# A minibinder on the strand edge of a DUF2203 protein

The surface covered by this binder consists of an exposed strand near the target's N-terminus, a short loop and the helices beside them. The target is a DUF2203 domain-containing protein from a Pseudobdellovibrionaceae bacterium, and the binder is a 76-residue miniprotein.

Target sequence: MFEIVGHSKIKIFSLKLVEDLLPLVYRVTEEYSKNVKYLMACVDAMPNKSSSRCLELQDEINDHIQKWQNKIERLGGKPKGLWLADFDNGDGYFCWKFPETQIKFHHGYQDGFTGRRLLDNSVENNLIDKNSTKSDTNDHENSPSSN

Starting binder: MRFIYLQNVERNPDGTYSLTVDGLFTPDPPDQSGAGLVSFTVNSAGARPRLRGLPRRLRRFIRRLIRRFVRRVRRR

The predicted pose of the binder on its target:
């Protein structure tokens, strides 16, 4: 079975939309975090943190982090620290931290990560997710053709 | 198999356009090896990306996606 789920650049996320993209967001973050973790271990093991080799490793770490941030932004998220991403939902942000495998949290535009709360405290959150009463599967050609 | 992706189209300073695709390919069971990131950028006036190593059905889909992009920007 060949299933395709495609999107164009998104500014406002429904819960379903961010959940559709989460496997991609997760895998991108997993690969960058693994590379950074490895390089940090190399730096930690070096006896001279000021050597040119150690400085090259630190530059490589920073390059991976910047690339991760750019990828999250291209996917429509806002990177908010390693390894956090916010996804604007119109009322605030869905809040995700690697390695969470579901979108479980949200916070207001002014609240940040430390103010995040579970989605399941609200029936409206279920109603947003269950707004499938329109039951339109996204068009299976899947790009909003207008954008 | 499954392919989840996001595409963006941006206009370059020289008047050409770029298509960027970021995606995740997941093979069908029982082949549980080989989920992988697929990422490329294509310029509307430039060479096509190399798709070697991807499954044939995914390559076909990506080529169609690129052709649609090129047709759309040609009208500009």
């Amino acid at each position: 079975m060949f299933e395709i789920v495609g999107h164009s650049k998104i500014k406002i996320f429904s819960l379903k939309l961010v959940e559709d993209l989460l496997p991609l967001v997760y895998r991108v973050t997993e690969e960058y975090s693994k590379n950074v973790k490895y390089l940090m271990a190399c730096v930690d093991a070096m006896p001279n943190k000021s050597s040119s080799r150690c400085l090259e490793l630190q530059d490589e770490i920073n390059d991976h982090i910047q690339k991760w941030q750019n990828k999250i932004e291209r996917l429509g998220g806002k990177p908010k620290g390693l390894w956090l991403a916010d996804f604007d939902n119109g009322d605030g942000y869905f809040c995700w931290k690697f390695p969470e495998t579901q979108i479980k949290f949200h916070h207001g535009y002014q609240d940040g990560f430390t103010g995040r709360r579970l989605l399941d405290n609200s029936v409206e959150n279920n109603l947003i997710d269950k707004n499938s009463t329109k039951s339109d599967t996204n068009d299976h050609e899947n790009s909003p053709s207008s954008n | 198999m499954r392919f989840i992706y996001l595409q963006n189209v941006e206009r370059n300073p020289d008047g050409t356009y770029s298509l960027t695709v970021d995606g995740l390919f997941t093979p069908d069971p029982p082949d549980q090896s080989g989920a992988g990131l697929v990422s490329f950028t294509v310029n509307s006036a430039g060479a096509r990306p190399r798709l070697r190593g991807l499954p044939r059905r995914l390559r076909r889909f990506i080529r169609r996606l690129i052709r649609r992009f090129v047709r759309r920007v040609r009208r500009r």

All structures and binding effects here are computed predictions, not laboratory measurements. Each mutant is compared with the parent sequence, the best design up to that point.

The binder's first strand pairs with the target's strand through backbone hydrogen bonds. Its second and third strands face the target's helices, while its own helix lies against the target's Phe2.

## Around the target's N-terminus

M1W ranks lower than the parent sequence. The binder's Met1 hydrogen-bonds through its backbone to the target's Met1 and Glu3 and rests against Phe2. Tryptophan keeps no stable contact and the binder shifts, suggesting that the bulky ring fits poorly here.

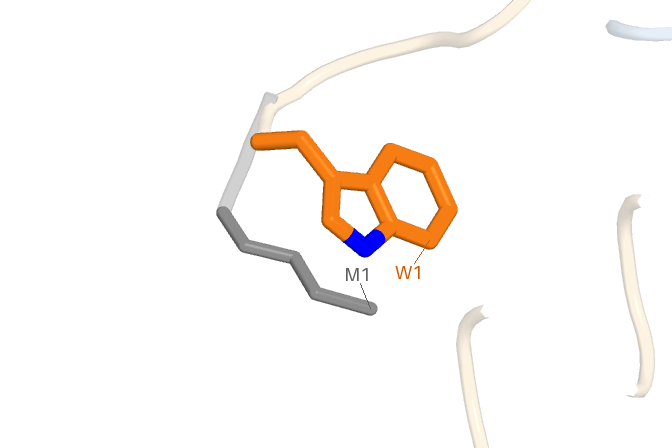
M1W, with the old binder overlaid on the new pose and no target residue near enough to draw; close-ups show old side chains in gray, new ones in orange and target residues in blue. Dashes in these pictures mark polar contacts in a single prediction; a bond that most other predictions lack is treated as absent in the text.

R57M leaves the ranking essentially unchanged. In the binder's helix, methionine touches the target's Phe2 as arginine does, although the binder's Phe61 loses that contact. The positive charge appears dispensable.

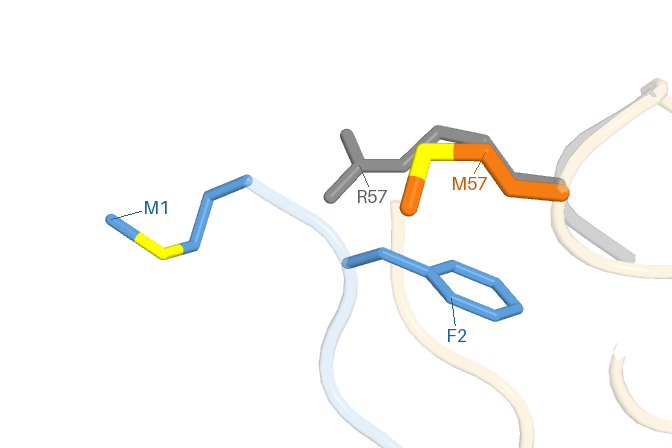
R57M beside the target's Met1 and Phe2.

## The target's loop and Lys71–Leu75 helix

N8H+D22E is predicted to strengthen binding and becomes the parent sequence. At the end of the binder's first strand, His8 trades asparagine's hydrogen bond to the backbone of target Arg74 for contact with Lys9. On the second strand, Glu22 keeps aspartate's salt bridges to the target's Lys71 and Arg74, and also lies against both residues and Leu75. Its extra methylene may help, but neither mutation is tested alone.

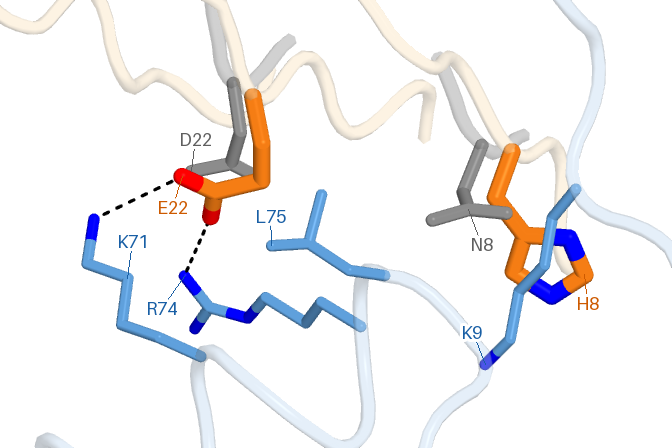
N8H+D22E with the target's Lys9, Lys71, Arg74 and Leu75.

L6F underperforms badly in silico. On the binder's first strand, Leu6 sits between the target's His7–Lys9 segment and its Leu21 and Leu75. Phenylalanine gives up Lys9 and Leu21 for Ile10 and Arg74. The binder's Glu22 leaves Leu75, and its Gln7 loses backbone pairing with Lys9. The ring may crowd a space shared with Glu22.

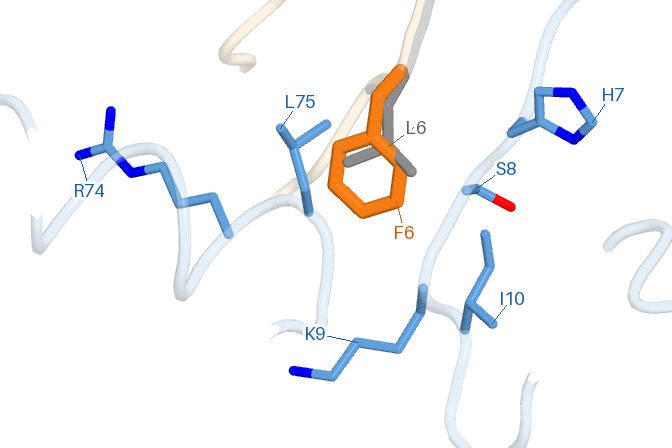
L6F, with the old binder overlaid on the new pose, among the target's His7–Ile10, Arg74 and Leu75.

Q7F+H8Y ranks lower. The binder's Phe7 keeps glutamine's backbone bonds and adds contact with the target's His7 and Ser8. Tyr8 still touches target Lys9 and gains a hydrogen bond to Arg74. The binder's Leu6 loses target His7, but the contacts do not clearly explain the decline.

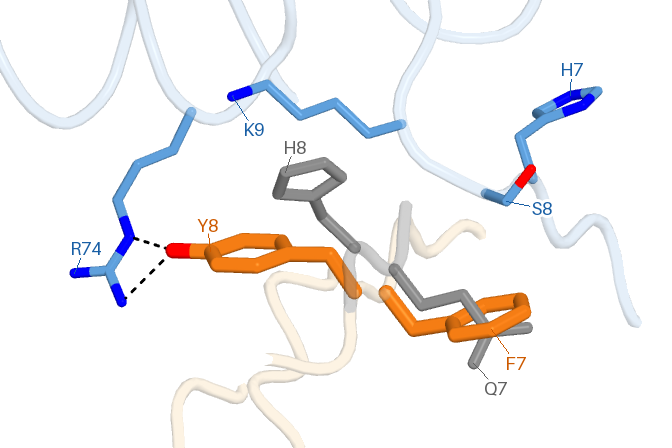
Q7F+H8Y near the target's His7, Ser8, Lys9 and Arg74.

## Along the paired strands

R2T is predicted to weaken binding sharply. The binder's Arg2 lies along the target's Glu3 and forms a salt bridge with it. With short, neutral threonine, the binder can no longer be placed reliably, which suggests that this charge pair anchors the strand.

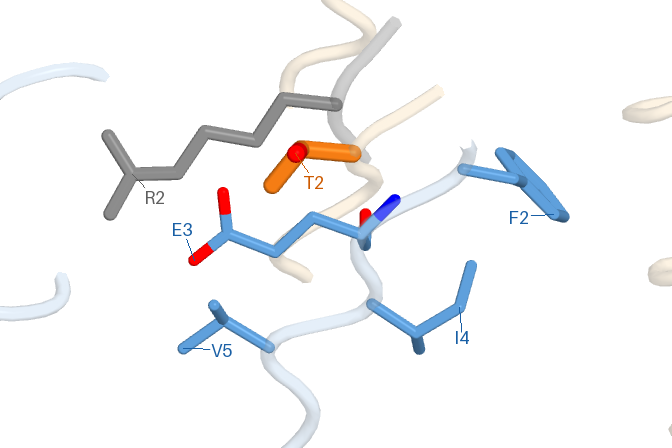
R2T overlaid on the earlier pose, beside the target's Phe2–Val5.

Y5Q also ranks far lower. The binder's Tyr5 covers the target's Ile4, Val5 and Gly6 while pairing with the backbone of Val5 and His7. The mutant's position on the target is uncertain. Glutamine could make the same backbone bonds, so the likely loss is the ring, which suits the flat surface over a glycine.

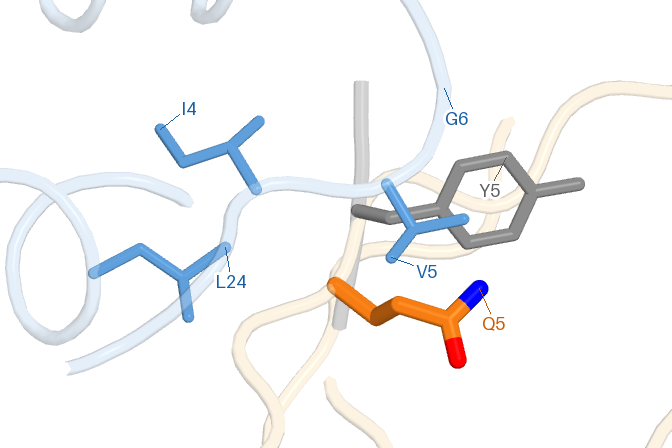
Y5Q with the target's Ile4, Val5, Gly6 and Leu24.

## Beside the target's Arg74 and Leu75

L6V outperforms the parent sequence in silico and is carried forward. Valine retains the target's His7, Leu21 and Leu75, exchanging Ser8 and Lys9 for Ile10. The binder's His8 moves from target Lys9 to Arg74 and hydrogen-bonds to its backbone, while Gln7 loses its pairing with Lys9. A compact side chain that favors strands may let this end settle against the helix.

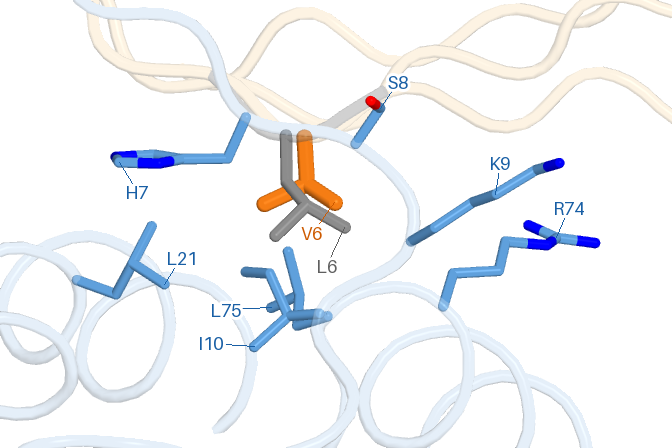
L6V among the target's His7–Ile10, Leu21, Arg74 and Leu75.

H8R+E22Q ranks much lower. The mutant has no dependable placement, so the parent's contacts are the only guide. Glutamine removes the binder charge that pairs with the target's Lys71 and Arg74, and arginine adds a positive charge near Arg74. Either could be responsible.

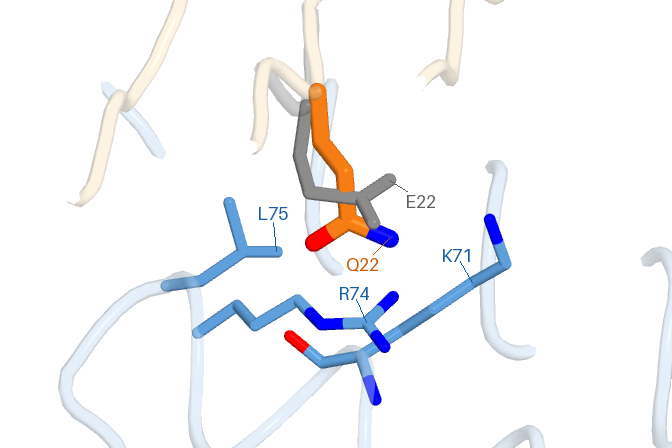
E22Q in the mutant overlaid on the earlier pose, facing the target's Lys71, Arg74 and Leu75.

V6F+E22D makes little predicted difference and is not kept. The binder's Phe6 leaves the target's Ile10 and Leu21 and reaches Leu24, Lys71 and Arg74. Asp22 retains the salt bridge to Lys71 but loses Arg74 and Leu75. Since phenylalanine fares poorly alongside Glu22, the shorter acid may be making room for it.

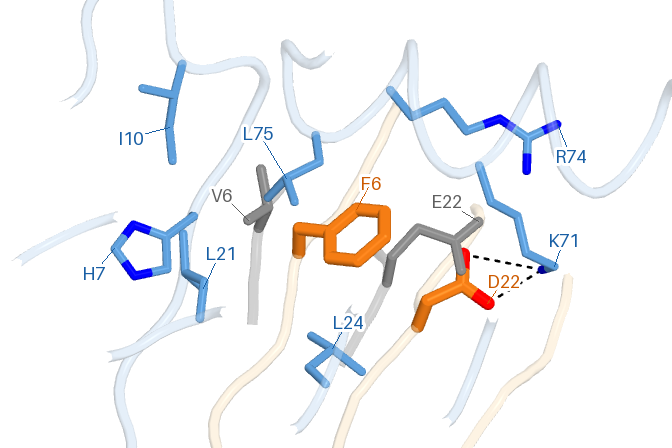
V6F+E22D with the target's His7, Ile10, Leu21, Leu24, Lys71, Arg74 and Leu75.

H8Y on its own is predicted to weaken binding. Tyrosine still touches and hydrogen-bonds to the target's Arg74, but histidine's bond to that residue's backbone is gone. The binder's Val6 and Gln7 also lose the target's Ile10 and Ser8, respectively. The larger ring may push the strand away from the loop, and could contribute to the result for Q7F+H8Y.

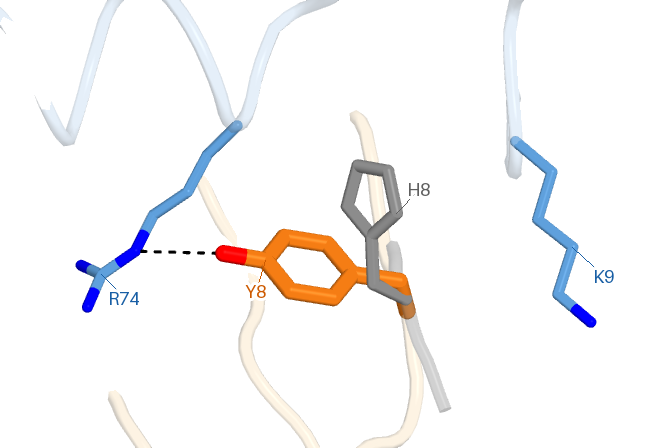
H8Y near the target's Lys9 and Arg74.

## The binder's helix

With V70R, the ranking hardly moves. Neither valine nor arginine makes lasting contact with the target from this helix position, and the parent sequence stands.

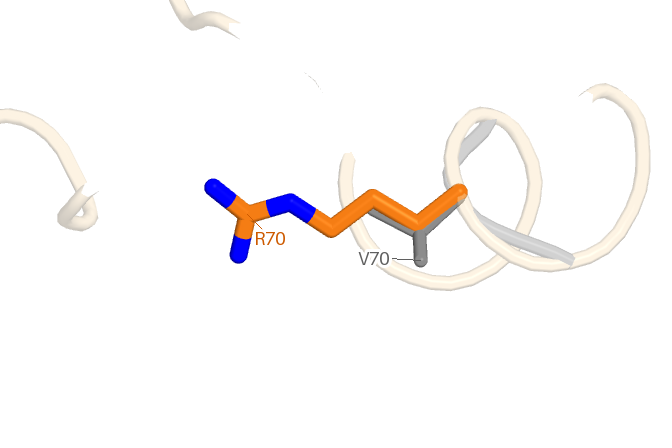
V70R, with the old binder overlaid on the new pose and no target residue within drawing range.

R57Y likewise performs on a par with the parent sequence. Tyrosine preserves the contact with the target's Phe2, though the binder's Ala35 loses a hydrogen bond to Arg27. An aromatic partner for Phe2 offers no evident advantage here.

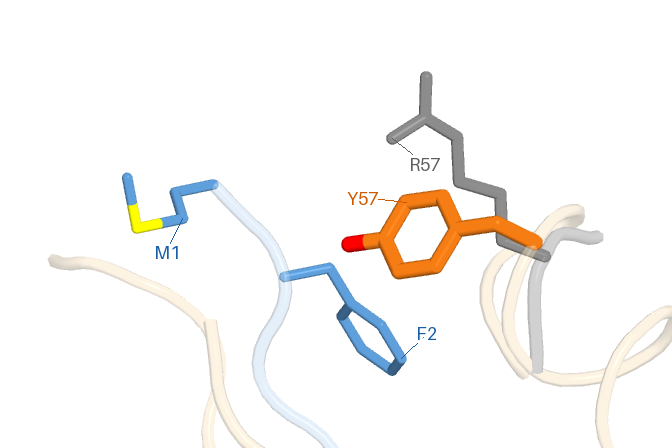
R57Y beside the target's Met1 and Phe2.

## The target's Pro23–Glu31 helix

L24A underperforms in silico. From the binder's second strand, Leu24 covers the target's Pro23, Leu24 and Arg27, whereas alanine only grazes target Leu24. New contacts with target Lys9 apparently cannot replace this nonpolar cover.

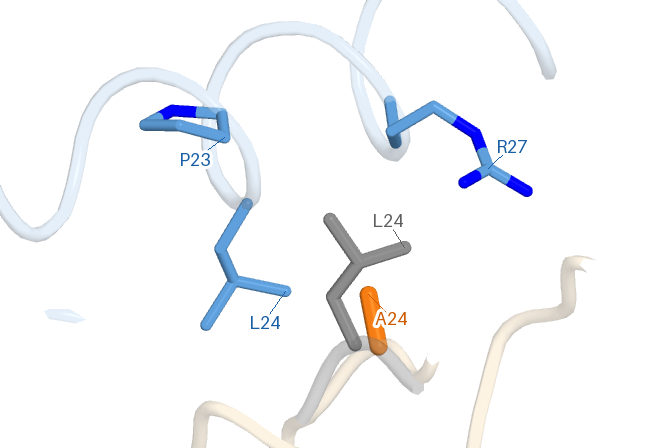
L24A opposite the target's Pro23, Leu24 and Arg27.

Q32L ranks higher and becomes the parent sequence. In a binder loop, Gln32 has no persistent partner. Leucine settles against the target's Pro23, and its backbone hydrogen-bonds to Arg27. The binder's Arg2 also gains a salt bridge to target Asp20. A nonpolar side chain plausibly suits the proline ring and holds the loop in place.

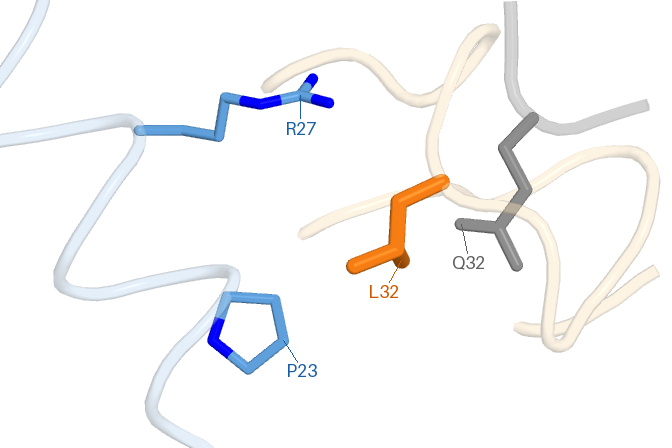
Q32L, with the old binder overlaid on the new pose, beside the target's Pro23 and Arg27.

For L37F+R57K, predicted binding is far weaker. On the binder's third strand, Phe37 keeps leucine's contacts with the target's Arg27 and Val28 and adds Leu24 and Glu31. Lys57 still touches target Phe2. However, the binder's Arg2 and Ile4 both lose target Asp20. Because position 57 tolerates other replacements, the bulkier Phe37 is the likelier cause, though it is not tested alone.

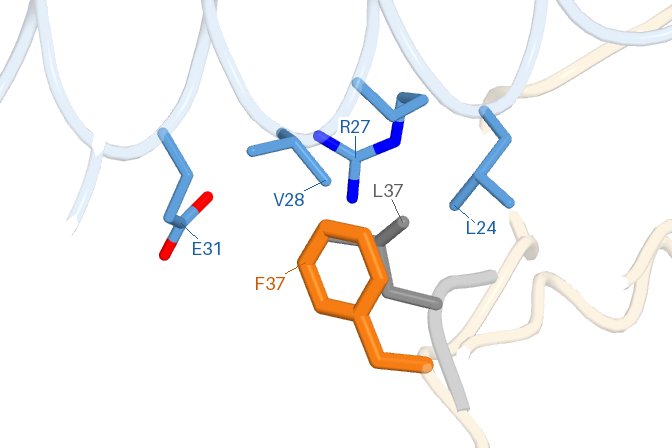
L37F against the target's Leu24, Arg27, Val28 and Glu31.

## The interface as a whole

The best design carries L6V+N8H+D22E+Q32L. It ranks far higher than the starting binder, and its interface is predicted with confidence.

Final binder: MRFIYVQHVERNPDGTYSLTVEGLFTPDPPDLSGAGLVSFTVNSAGARPRLRGLPRRLRRFIRRLIRRFVRRVRRR

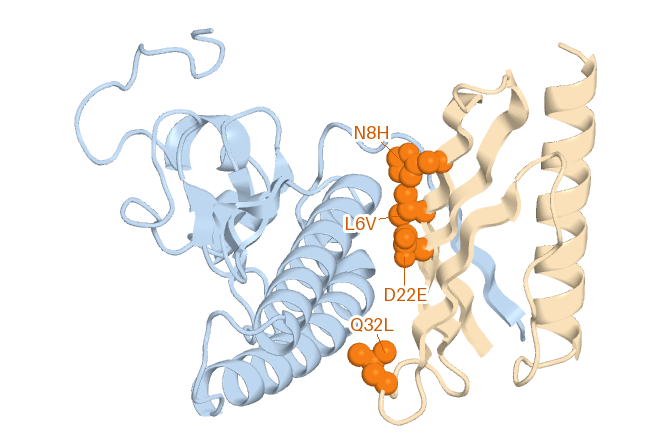
The final complex, with the target in pale blue, the binder in pale orange and side chains that differ from the start as orange spheres.

The predictions favor a binder strand paired with the target's Met1–His7 edge. Along it, they favor methionine at position 1, arginine at 2 for the target's Glu3 and Asp20, and tyrosine at 5 over Ile4–Gly6. Near the target's Lys71, Arg74 and Leu75, the preferred binder combination is a compact valine at 6, histidine at 8 and glutamate at 22. Leucines at binder positions 24, 32 and 37 cover the target helix from Pro23 to Val28, while positions 57 and 70 tolerate the replacements tried.

The same predictions argue against tryptophan at binder position 1, tyrosine at 8, and phenylalanine at 6 alongside Glu22. They also disfavor giving up the charge at 2, the ring at 5 or the nonpolar bulk at 24. Neutralizing position 22 and enlarging position 37 look risky too, although the evidence for both comes only from double mutants.